The target is the Gp5/Type VI secretion system Vgr protein OB-fold domain-containing protein.

Target sequence: MNGPPFHGKFRGVVSNNSDPNNMGRIRARVPDVFGENESGWALPALPYAGKSVGLFLIPPANASVWIEFEHGDPEYPVWTGCFWAQGEVPASPANADMKVLKTNVATITINDSAGSGGITIETTAGMKIVMDSSSIEVTNGQGASVKLSGNQVSINSGALEVT

Starting minibinder sequence: MEFDLTDPRQRRRYVDYLRRNLGRRPERYRSAYDDDPDYFEFLEGFLGSMSDEQLRRYFRFKVELYRRPPGYPPDRAYRFARFLEYYDRRR

Predicted structure:
Amino acid sequence: MNGPPFHGKFRGVVSNNSDPNNMGRIRARVPDVFGENESGWALPALPYAGKSVGLFLIPPANASVWIEFEHGDPEYPVWTGCFWAQGEVPASPANADMKVLKTNVATITINDSAGSGGITIETTAGMKIVMDSSSIEVTNGQGASVKLSGNQVSINSGALEVT
Amino acid sequence: MEFDLTDPRQRRRYVDYLRRNLGRRPERYRSAYDDDPDYFEFLEGFLGSMSDEQLRRYFRFKVELYRRPPGYPPDRAYRFARFLEYYDRRR
């Protein structure tokens, strides 16, 4: 283990994300600094946060994270981002046109591909909202739907249509 | 008060001493990590992972860090200086 100050980014692996103080903190293994021991609780570095506002996206256990240290002090870790190992990205295909926010049960996708782009919000249970160049559609995966296209609202694939 | 932090029993006594004196810290360090029981578990493991030479470097770093503005808890600066003196004598 090198001694302080510990400047720059260090690779870590999330060991505990159940912050008892509810501040979005994690503990991580950072072998280059702590060997086999866990870090202290690392505060998040976020692009947007304030009283009752912000992005609350806590990495799961075993996720790969970037750890930095306030003033290079190993007692004050901060998790500043995440990264993926090979095969871990949530996008398929994993190209720049695919913007994805995915959790265990829900996915928001913005696909910028020419001619077929759109926004999809969906759950693993089959509930789905799709917005593209021609329509907005909400479905439950069991036959119920509402589709807005042109000047028409269509219920259950045409069982009721309103213009 | 001097503790050989490479000795597990003395290290535990030092960490327990810190736990009993937590409320002496200045209020401007209001981050929640210091009233967290996991902090003392972390600290004991971290201190125990270091040799005498690594502890000396660590305490020198802390002394130098805590002498800089914008101000520091006086008891922390004093404690780190006492540890630095202790590990300098052990060489």

Every structure and outcome here comes from computation, not measurement.

## Binder mutant 1

Q: What is the predicted net effect on binding of changing the starting binder's Asp38 to Glu and Phe61 to Tyr?

A: A predicted net loss, so the starting design remains the reference, the best design so far. Glu38 keeps the hydrogen bond and packing with target Trp41. Tyr61 still lies against target Pro4, Pro5 and Asp73, and adds a hydrogen bond to the target's His71 backbone. Elsewhere, salt bridges are both gained and lost, and the contacts do not clearly explain the result.

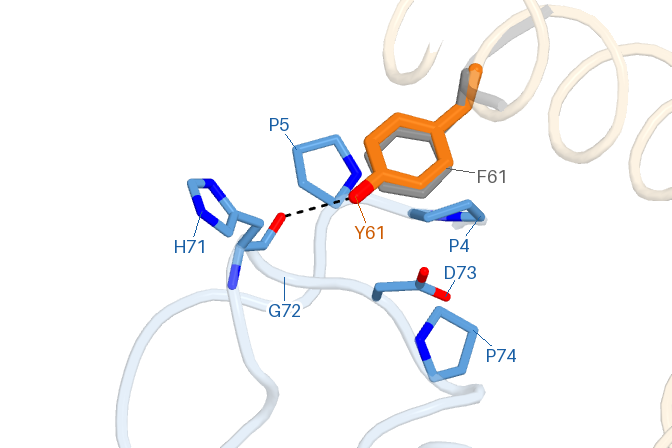
Phe61 to Tyr, with the old side chain gray, the new one orange, and target residues including Pro4, Pro5, His71 and Asp73 blue. Dashes in these pictures mark polar contacts in a single prediction; the text follows the consensus of the predictions, so the two can differ.

## Binder mutant 2

Q: Would Lys62 to Phe be expected to leave the target more firmly bound?

A: No, far less firmly in the prediction, and the reference stays. Lys62, in helix 3, forms salt bridges with target Asp73 and Glu75. The mutant cannot be placed reliably, probably because an uncharged ring cannot pair with these acids.

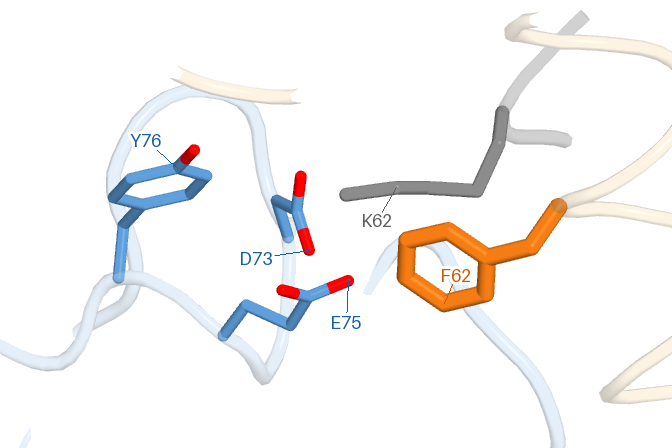
Lys62 to Phe, laid onto the reference's pose, near target Asp73, Glu75 and Tyr76.

## Binder mutant 3

Q: With Asp38 to Met and Ser49 to Leu, does the modelled binder hold the target more tightly?

A: Seemingly not; its predicted grip loosens greatly, and both mutations are dropped. In helix 2, Asp38 hydrogen-bonds to target Trp41, while Ser49 only grazes target Met1 and Asn37. The mutant's pose is uncertain. Losing that hydrogen bond may matter, but the two effects cannot be separated.

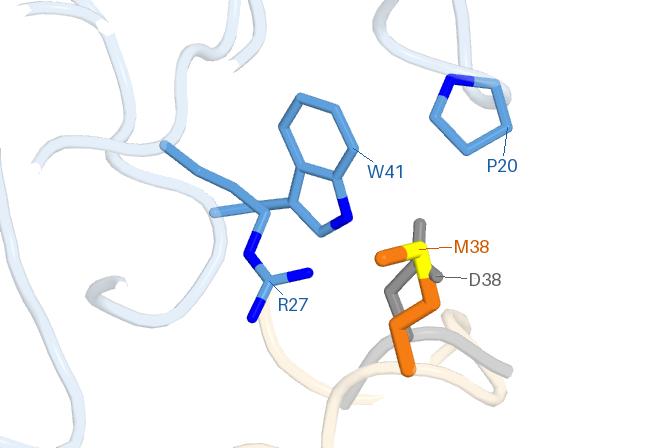
Asp38 to Met, near target Pro20, Arg27 and Trp41.

## Binder mutant 4

Q: Does predicted binding get worse or better with Asn21 to Lys and Tyr33 to Gln?

A: Better, the prediction says, and this mutant becomes the reference. Binder position 21, in helix 1, has no lasting target contact either way. Loop residue Tyr33 rests on target Tyr76, whereas the smaller Gln33 only brushes target Arg25, Trp41 and Tyr76. Binder Arg57 gains contacts with target Gly3 and the Pro4 backbone, and binder Glu41 no longer sits near the like-charged target Glu38. The benefit may be indirect, and neither mutation can claim it alone.

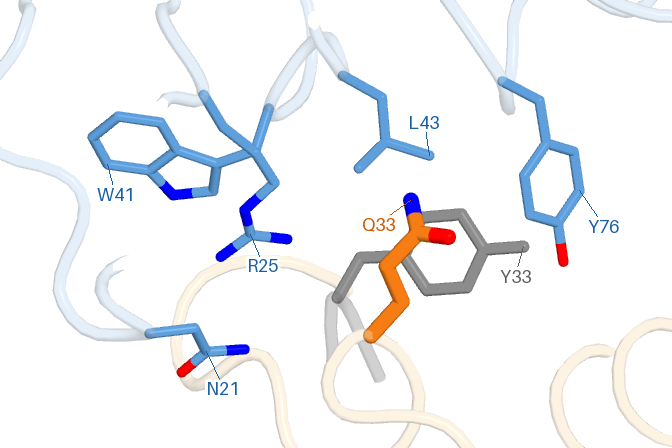
Tyr33 to Gln, near target Arg25, Trp41, Leu43 and Tyr76.

## Binder mutant 5

Q: Is the Asp36 to Trp mutant predicted to bind worse than the reference?

A: Yes, it is computed to be worse and is set aside. Loop residue Asp36 forms a salt bridge with target Arg25 and touches target Trp41. Tryptophan lies against target Gly40 and Trp41, but that packing apparently cannot replace the charge pair.

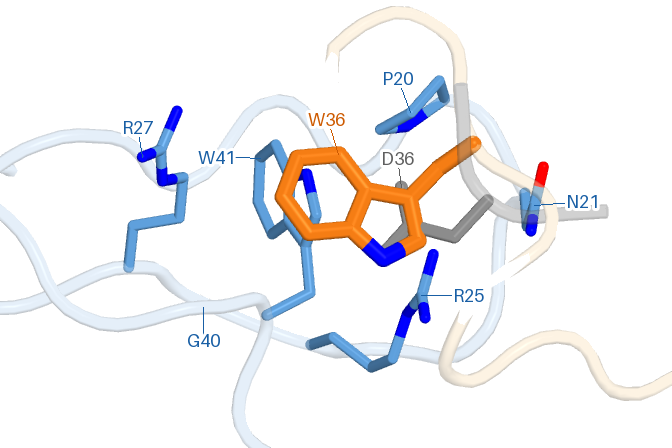
Asp36 to Trp, near target Arg25, Gly40 and Trp41.

## Binder mutant 6

Q: What net effect on binding is expected from Tyr58 to Val with Arg79 to Thr?

A: A large predicted loss, so neither is kept. Tyr58, in helix 3, sits against target Pro4 and Pro74, and Arg79, in helix 4, against target Tyr76. No dependable pose emerges for the mutant. The shorter side chains may fail to reach these surfaces, and either could be responsible.

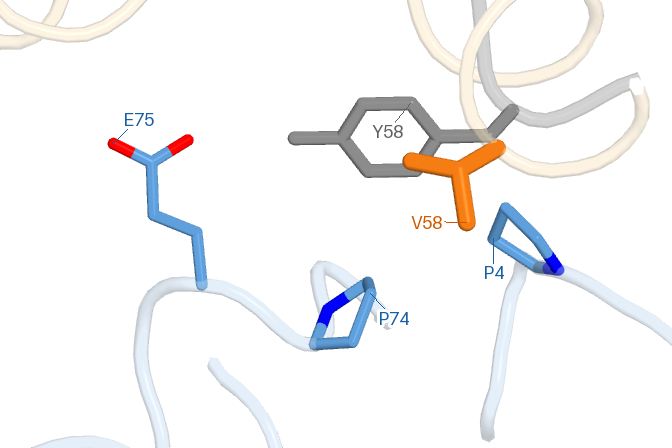
Tyr58 to Val, laid onto the reference's pose, near target Pro4, Pro74 and Glu75.

## Binder mutant 7

Q: Does Tyr66 to Phe leave the target bound more firmly in the model?

A: No, about as firmly by prediction, and the reference keeps Tyr66. This helix 3 residue only skims target Asp73, and phenylalanine makes no consistent contact. The hydroxyl seems to contribute little.

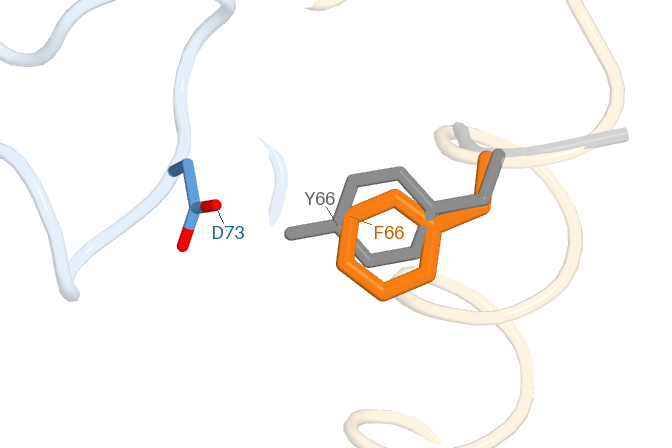
Tyr66 to Phe, with target Asp73.

## Binder mutant 8

Q: Do Asp36 to Glu and Lys62 to Gln tighten the binder's predicted hold?

A: Seemingly not; the computed hold is far looser, and both are discarded. In the reference, Asp36 pairs with target Arg25, and Lys62 with target Asp73 and Glu75. The mutant's contacts are too uncertain to describe. Glu36 keeps its charge while Gln62 is neutral, so, given mutant 2, losing lysine is the likelier cause, though the longer acid may also hurt.

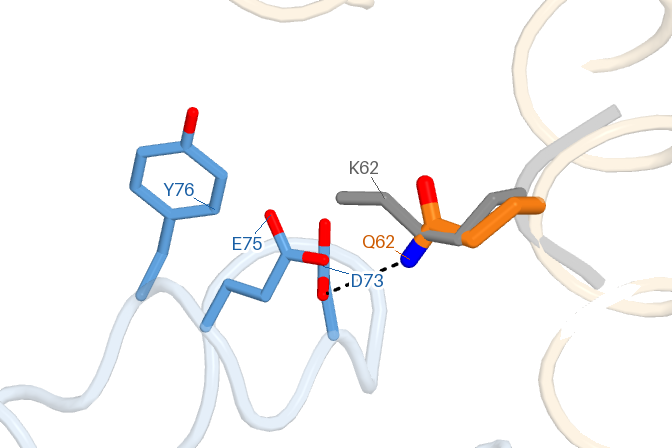
Lys62 to Gln, near target Asp73, Glu75 and Tyr76.

## Binder mutant 9

Q: Can you tell me whether modelled binding gets worse or better with Tyr39 to Asn?

A: Better, according to the model, and Asn39 joins the reference. Tyr39, in helix 2, packs against and hydrogen-bonds to target Glu75, while asparagine makes only glancing contact with target Gly40 and Glu75. Lost contacts do not explain a gain; perhaps a small polar side chain fits more easily here.

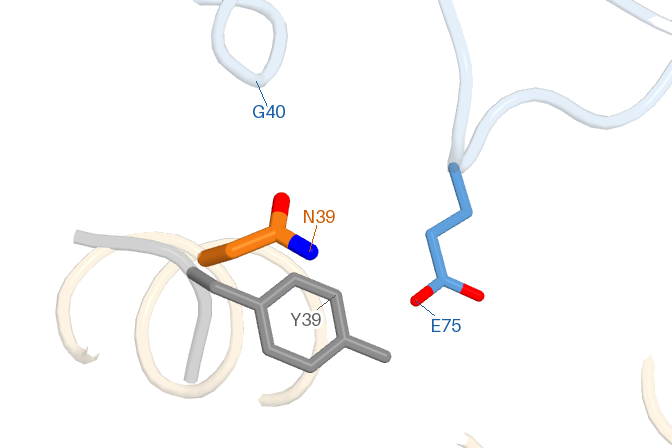
Tyr39 to Asn, near target Gly40 and Glu75.

## Binder mutant 10

Q: Is a mutant with Phe46 to Tyr and Arg57 to Gln expected to bind worse than the reference?

A: No, they are predicted to be comparable, and the reference stands. Tyr46 preserves helix 2's packing against target Phe34 and Pro74. Gln57 gives up arginine's contact with target Gly3 and its hydrogen bond to the target's Pro4 backbone. Those contacts seem dispensable, unless the mutations offset each other.

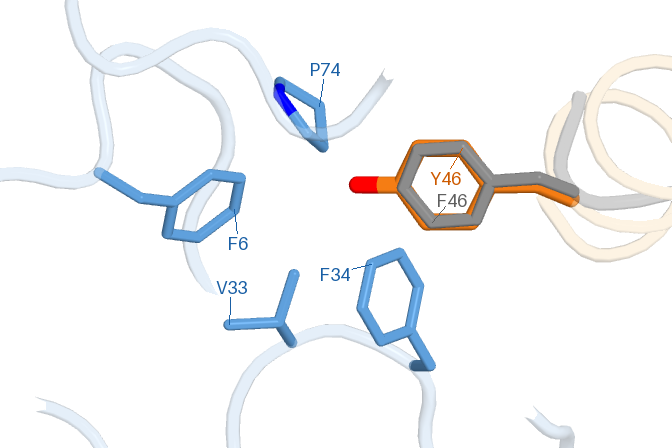
Phe46 to Tyr, near target Phe6, Val33, Phe34 and Pro74.

## Binder mutant 11

Q: Is computed binding lower or higher after Tyr58 to Arg?

A: Far lower in the prediction, so the mutation is rejected. Tyr58 rests against target Pro4 and Pro74, whereas the arginine mutant has no trustworthy placement. Aromatic rings pack well against proline, and a flexible, charged side chain is probably a poor substitute, even with target acids nearby.

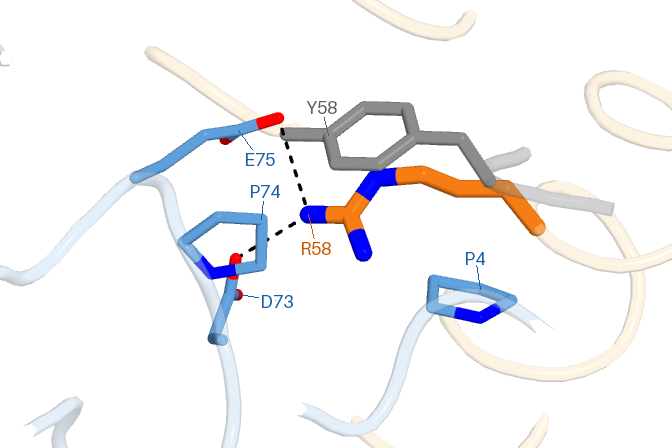
Tyr58 to Arg, near target Pro4, Asp73, Pro74 and Glu75.

## Binder mutant 12

Q: What is the modelled net effect of Phe42 to Gln with Leu43 to Phe?

A: A net loss in predicted binding, and neither is carried forward. Phe42, in helix 2, covers target Phe34, Ser39 and Gly40. Gln42 hydrogen-bonds to the target backbone at Glu38 and Gly40 but loses the Phe34 contact. Binder position 43 touches target Glu75 either way. Lost aromatic packing may outweigh the new bonds, though the bulkier Phe43 could contribute.

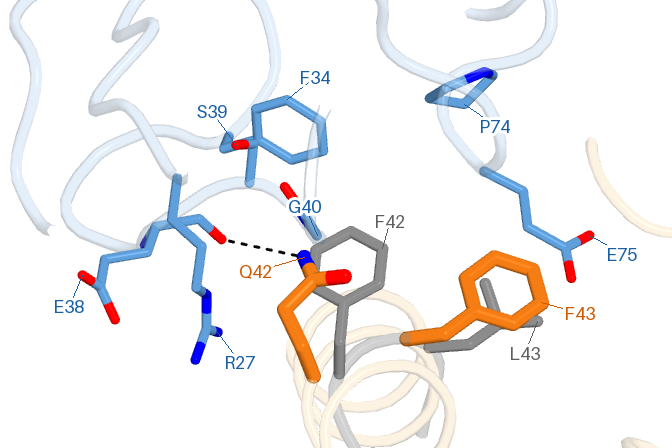
Phe42 to Gln and Leu43 to Phe, near target Phe34, Glu38, Ser39, Gly40 and Glu75.

## Binder mutant 13

Q: Would Arg25 to Asp and Tyr58 to Phe be expected to leave the target more firmly bound?

A: Yes, more firmly by prediction, and both enter the reference. Binder position 25, in a loop, has no persistent target contact before or after. Phe58 keeps the packing against target Pro4 and Pro74, while binder Asp38 and Asn39 gain hydrogen bonds to target Trp41 and Glu75, respectively. The ring appears sufficient without its hydroxyl, but the gain could come from either mutation.

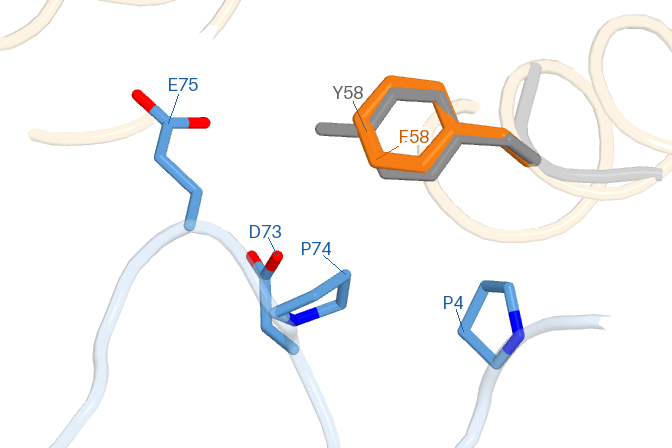
Tyr58 to Phe, near target Pro4, Asp73, Pro74 and Glu75.

## Binder mutant 14

Q: With Phe42 to Arg and Arg76 to Trp, does the modelled binder hold on more tightly?

A: Seemingly not; its predicted grip weakens sharply, and the reference is unchanged. Arg42 loses the packing against target Phe34 and Ser39 and brings a positive charge close to target Arg27. In helix 4, Trp76 lies against target Glu70, His71 and Tyr76 but forfeits arginine's salt bridge to Glu70. Both changes plausibly spoil the charge match.

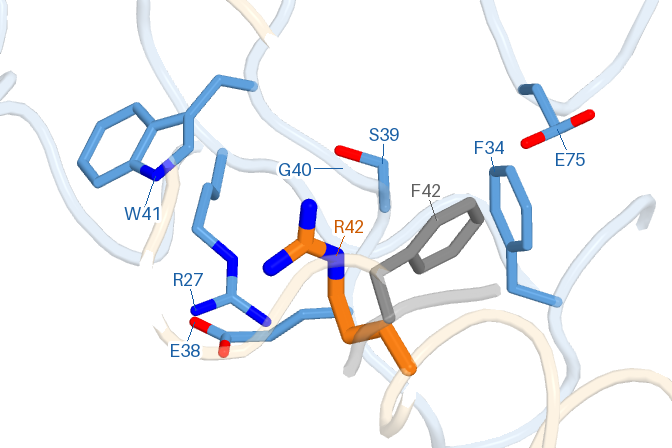
Phe42 to Arg, near target Arg27, Phe34, Ser39 and Gly40.

## Binder mutant 15

Q: Does Phe58 to Pro make predicted binding worse or better?

A: Much worse, the model suggests, so Phe58 stays. Proline still touches target Pro4 but no longer reaches target Pro74. Lacking a backbone amide hydrogen, it may also disturb helix 3.

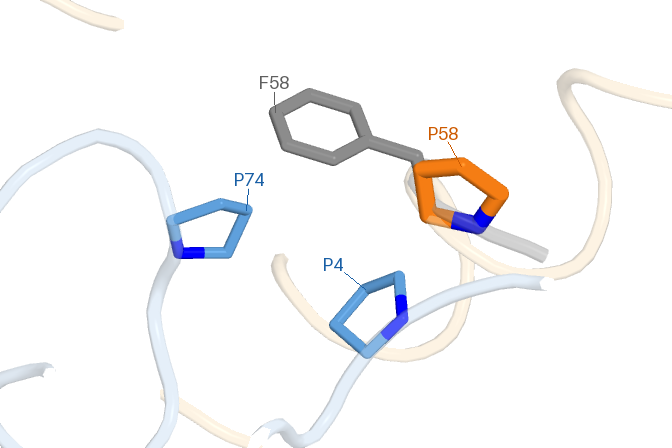
Phe58 to Pro, with target Pro4 and Pro74.

## Binder mutant 16

Q: Is a mutant with Phe61 to Gly and Phe80 to Val computed to bind worse than the reference?

A: Yes, far worse in the prediction, and neither is retained. Phe61, in helix 3, spans target Pro4, Pro5 and Asp73, whereas glycine scarcely reaches Pro4. Position 80, in helix 4, loses only a faint contact with target Glu75. The binder also shifts on the target. Removing the Phe61 ring is the likelier cause, although either mutation could weaken the fold.

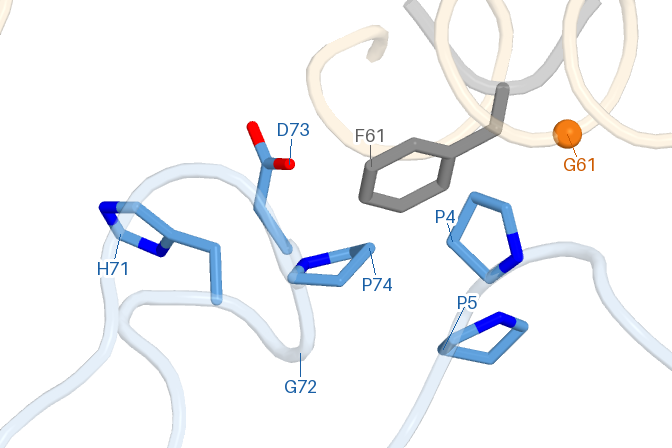
Phe61 to Gly, near target Pro4, Pro5 and Asp73.

## Binder mutant 17

Q: Is expected binding lower or higher after Phe58 to Tyr and Phe61 to Tyr?

A: Much lower, as computed, and both phenylalanines stay. The rings keep their packing partners, and Tyr61 adds hydrogen bonds to the target backbone at His71 and Asp73. Binder Ala32 loses contact with target Met23, which hardly explains so large a drop. Partly burying hydroxyls may cost more than the bonds repay, consistent with mutants 1 and 13, though neither mutation is tested alone.

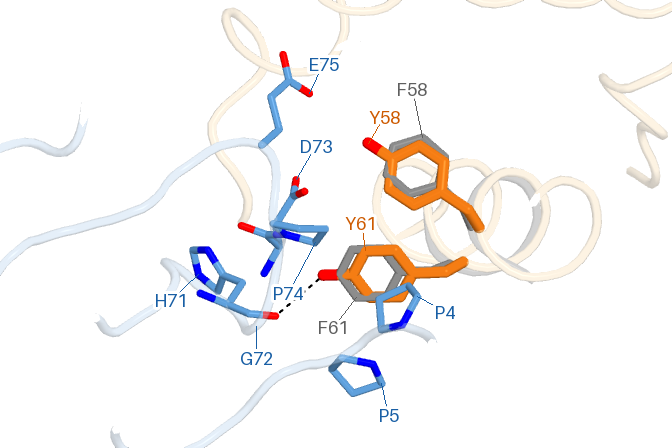
Phe58 to Tyr and Phe61 to Tyr, near target Pro4, Pro5, His71, Asp73 and Pro74.

## The final design

The best design is mutant 13, predicted to bind far better than the start, with a confidently modelled interface. It carries Asn21 to Lys, Arg25 to Asp, Tyr33 to Gln, Tyr39 to Asn and Tyr58 to Phe.

Final sequence: MEFDLTDPRQRRRYVDYLRRKLGRDPERYRSAQDDDPDNFEFLEGFLGSMSDEQLRRFFRFKVELYRRPPGYPPDRAYRFARFLEYYDRRR

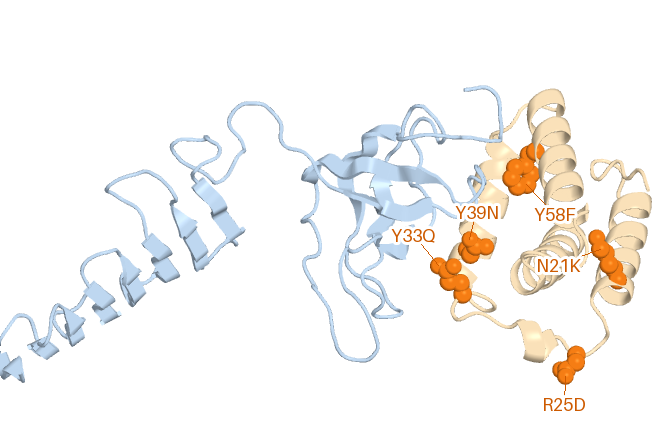
The final complex, with the target pale blue, the binder pale orange, and side chains that differ from the start as orange spheres.

## What this target wants

The predictions favor aromatic rings against a site made mostly of target loops. Binder Phe58 meets target Pro4 and Pro74, binder Phe61 meets target Pro4 and Pro5, and binder Phe42 and Phe46 cover target Phe34. Tyrosine seems tolerated at 46.

They also favor complementary charges, most clearly binder Lys62 against target Asp73 and Glu75, and binder Asp36 against target Arg25. Binder Arg76 and Arg79 add salt bridges to target Glu70 and Glu75, though their individual worth is untested. Smaller polar side chains are preferred to tyrosine at binder position 39 and possibly 33.

The predictions argue against removing those charges, replacing the ring at binder position 58 with arginine or proline, and, from paired mutations only, losing the rings at 42 and 61 or putting tyrosine at 61. An extra hydrogen bond is not enough to recommend a mutation, since several mutants gain one and are still predicted to bind worse.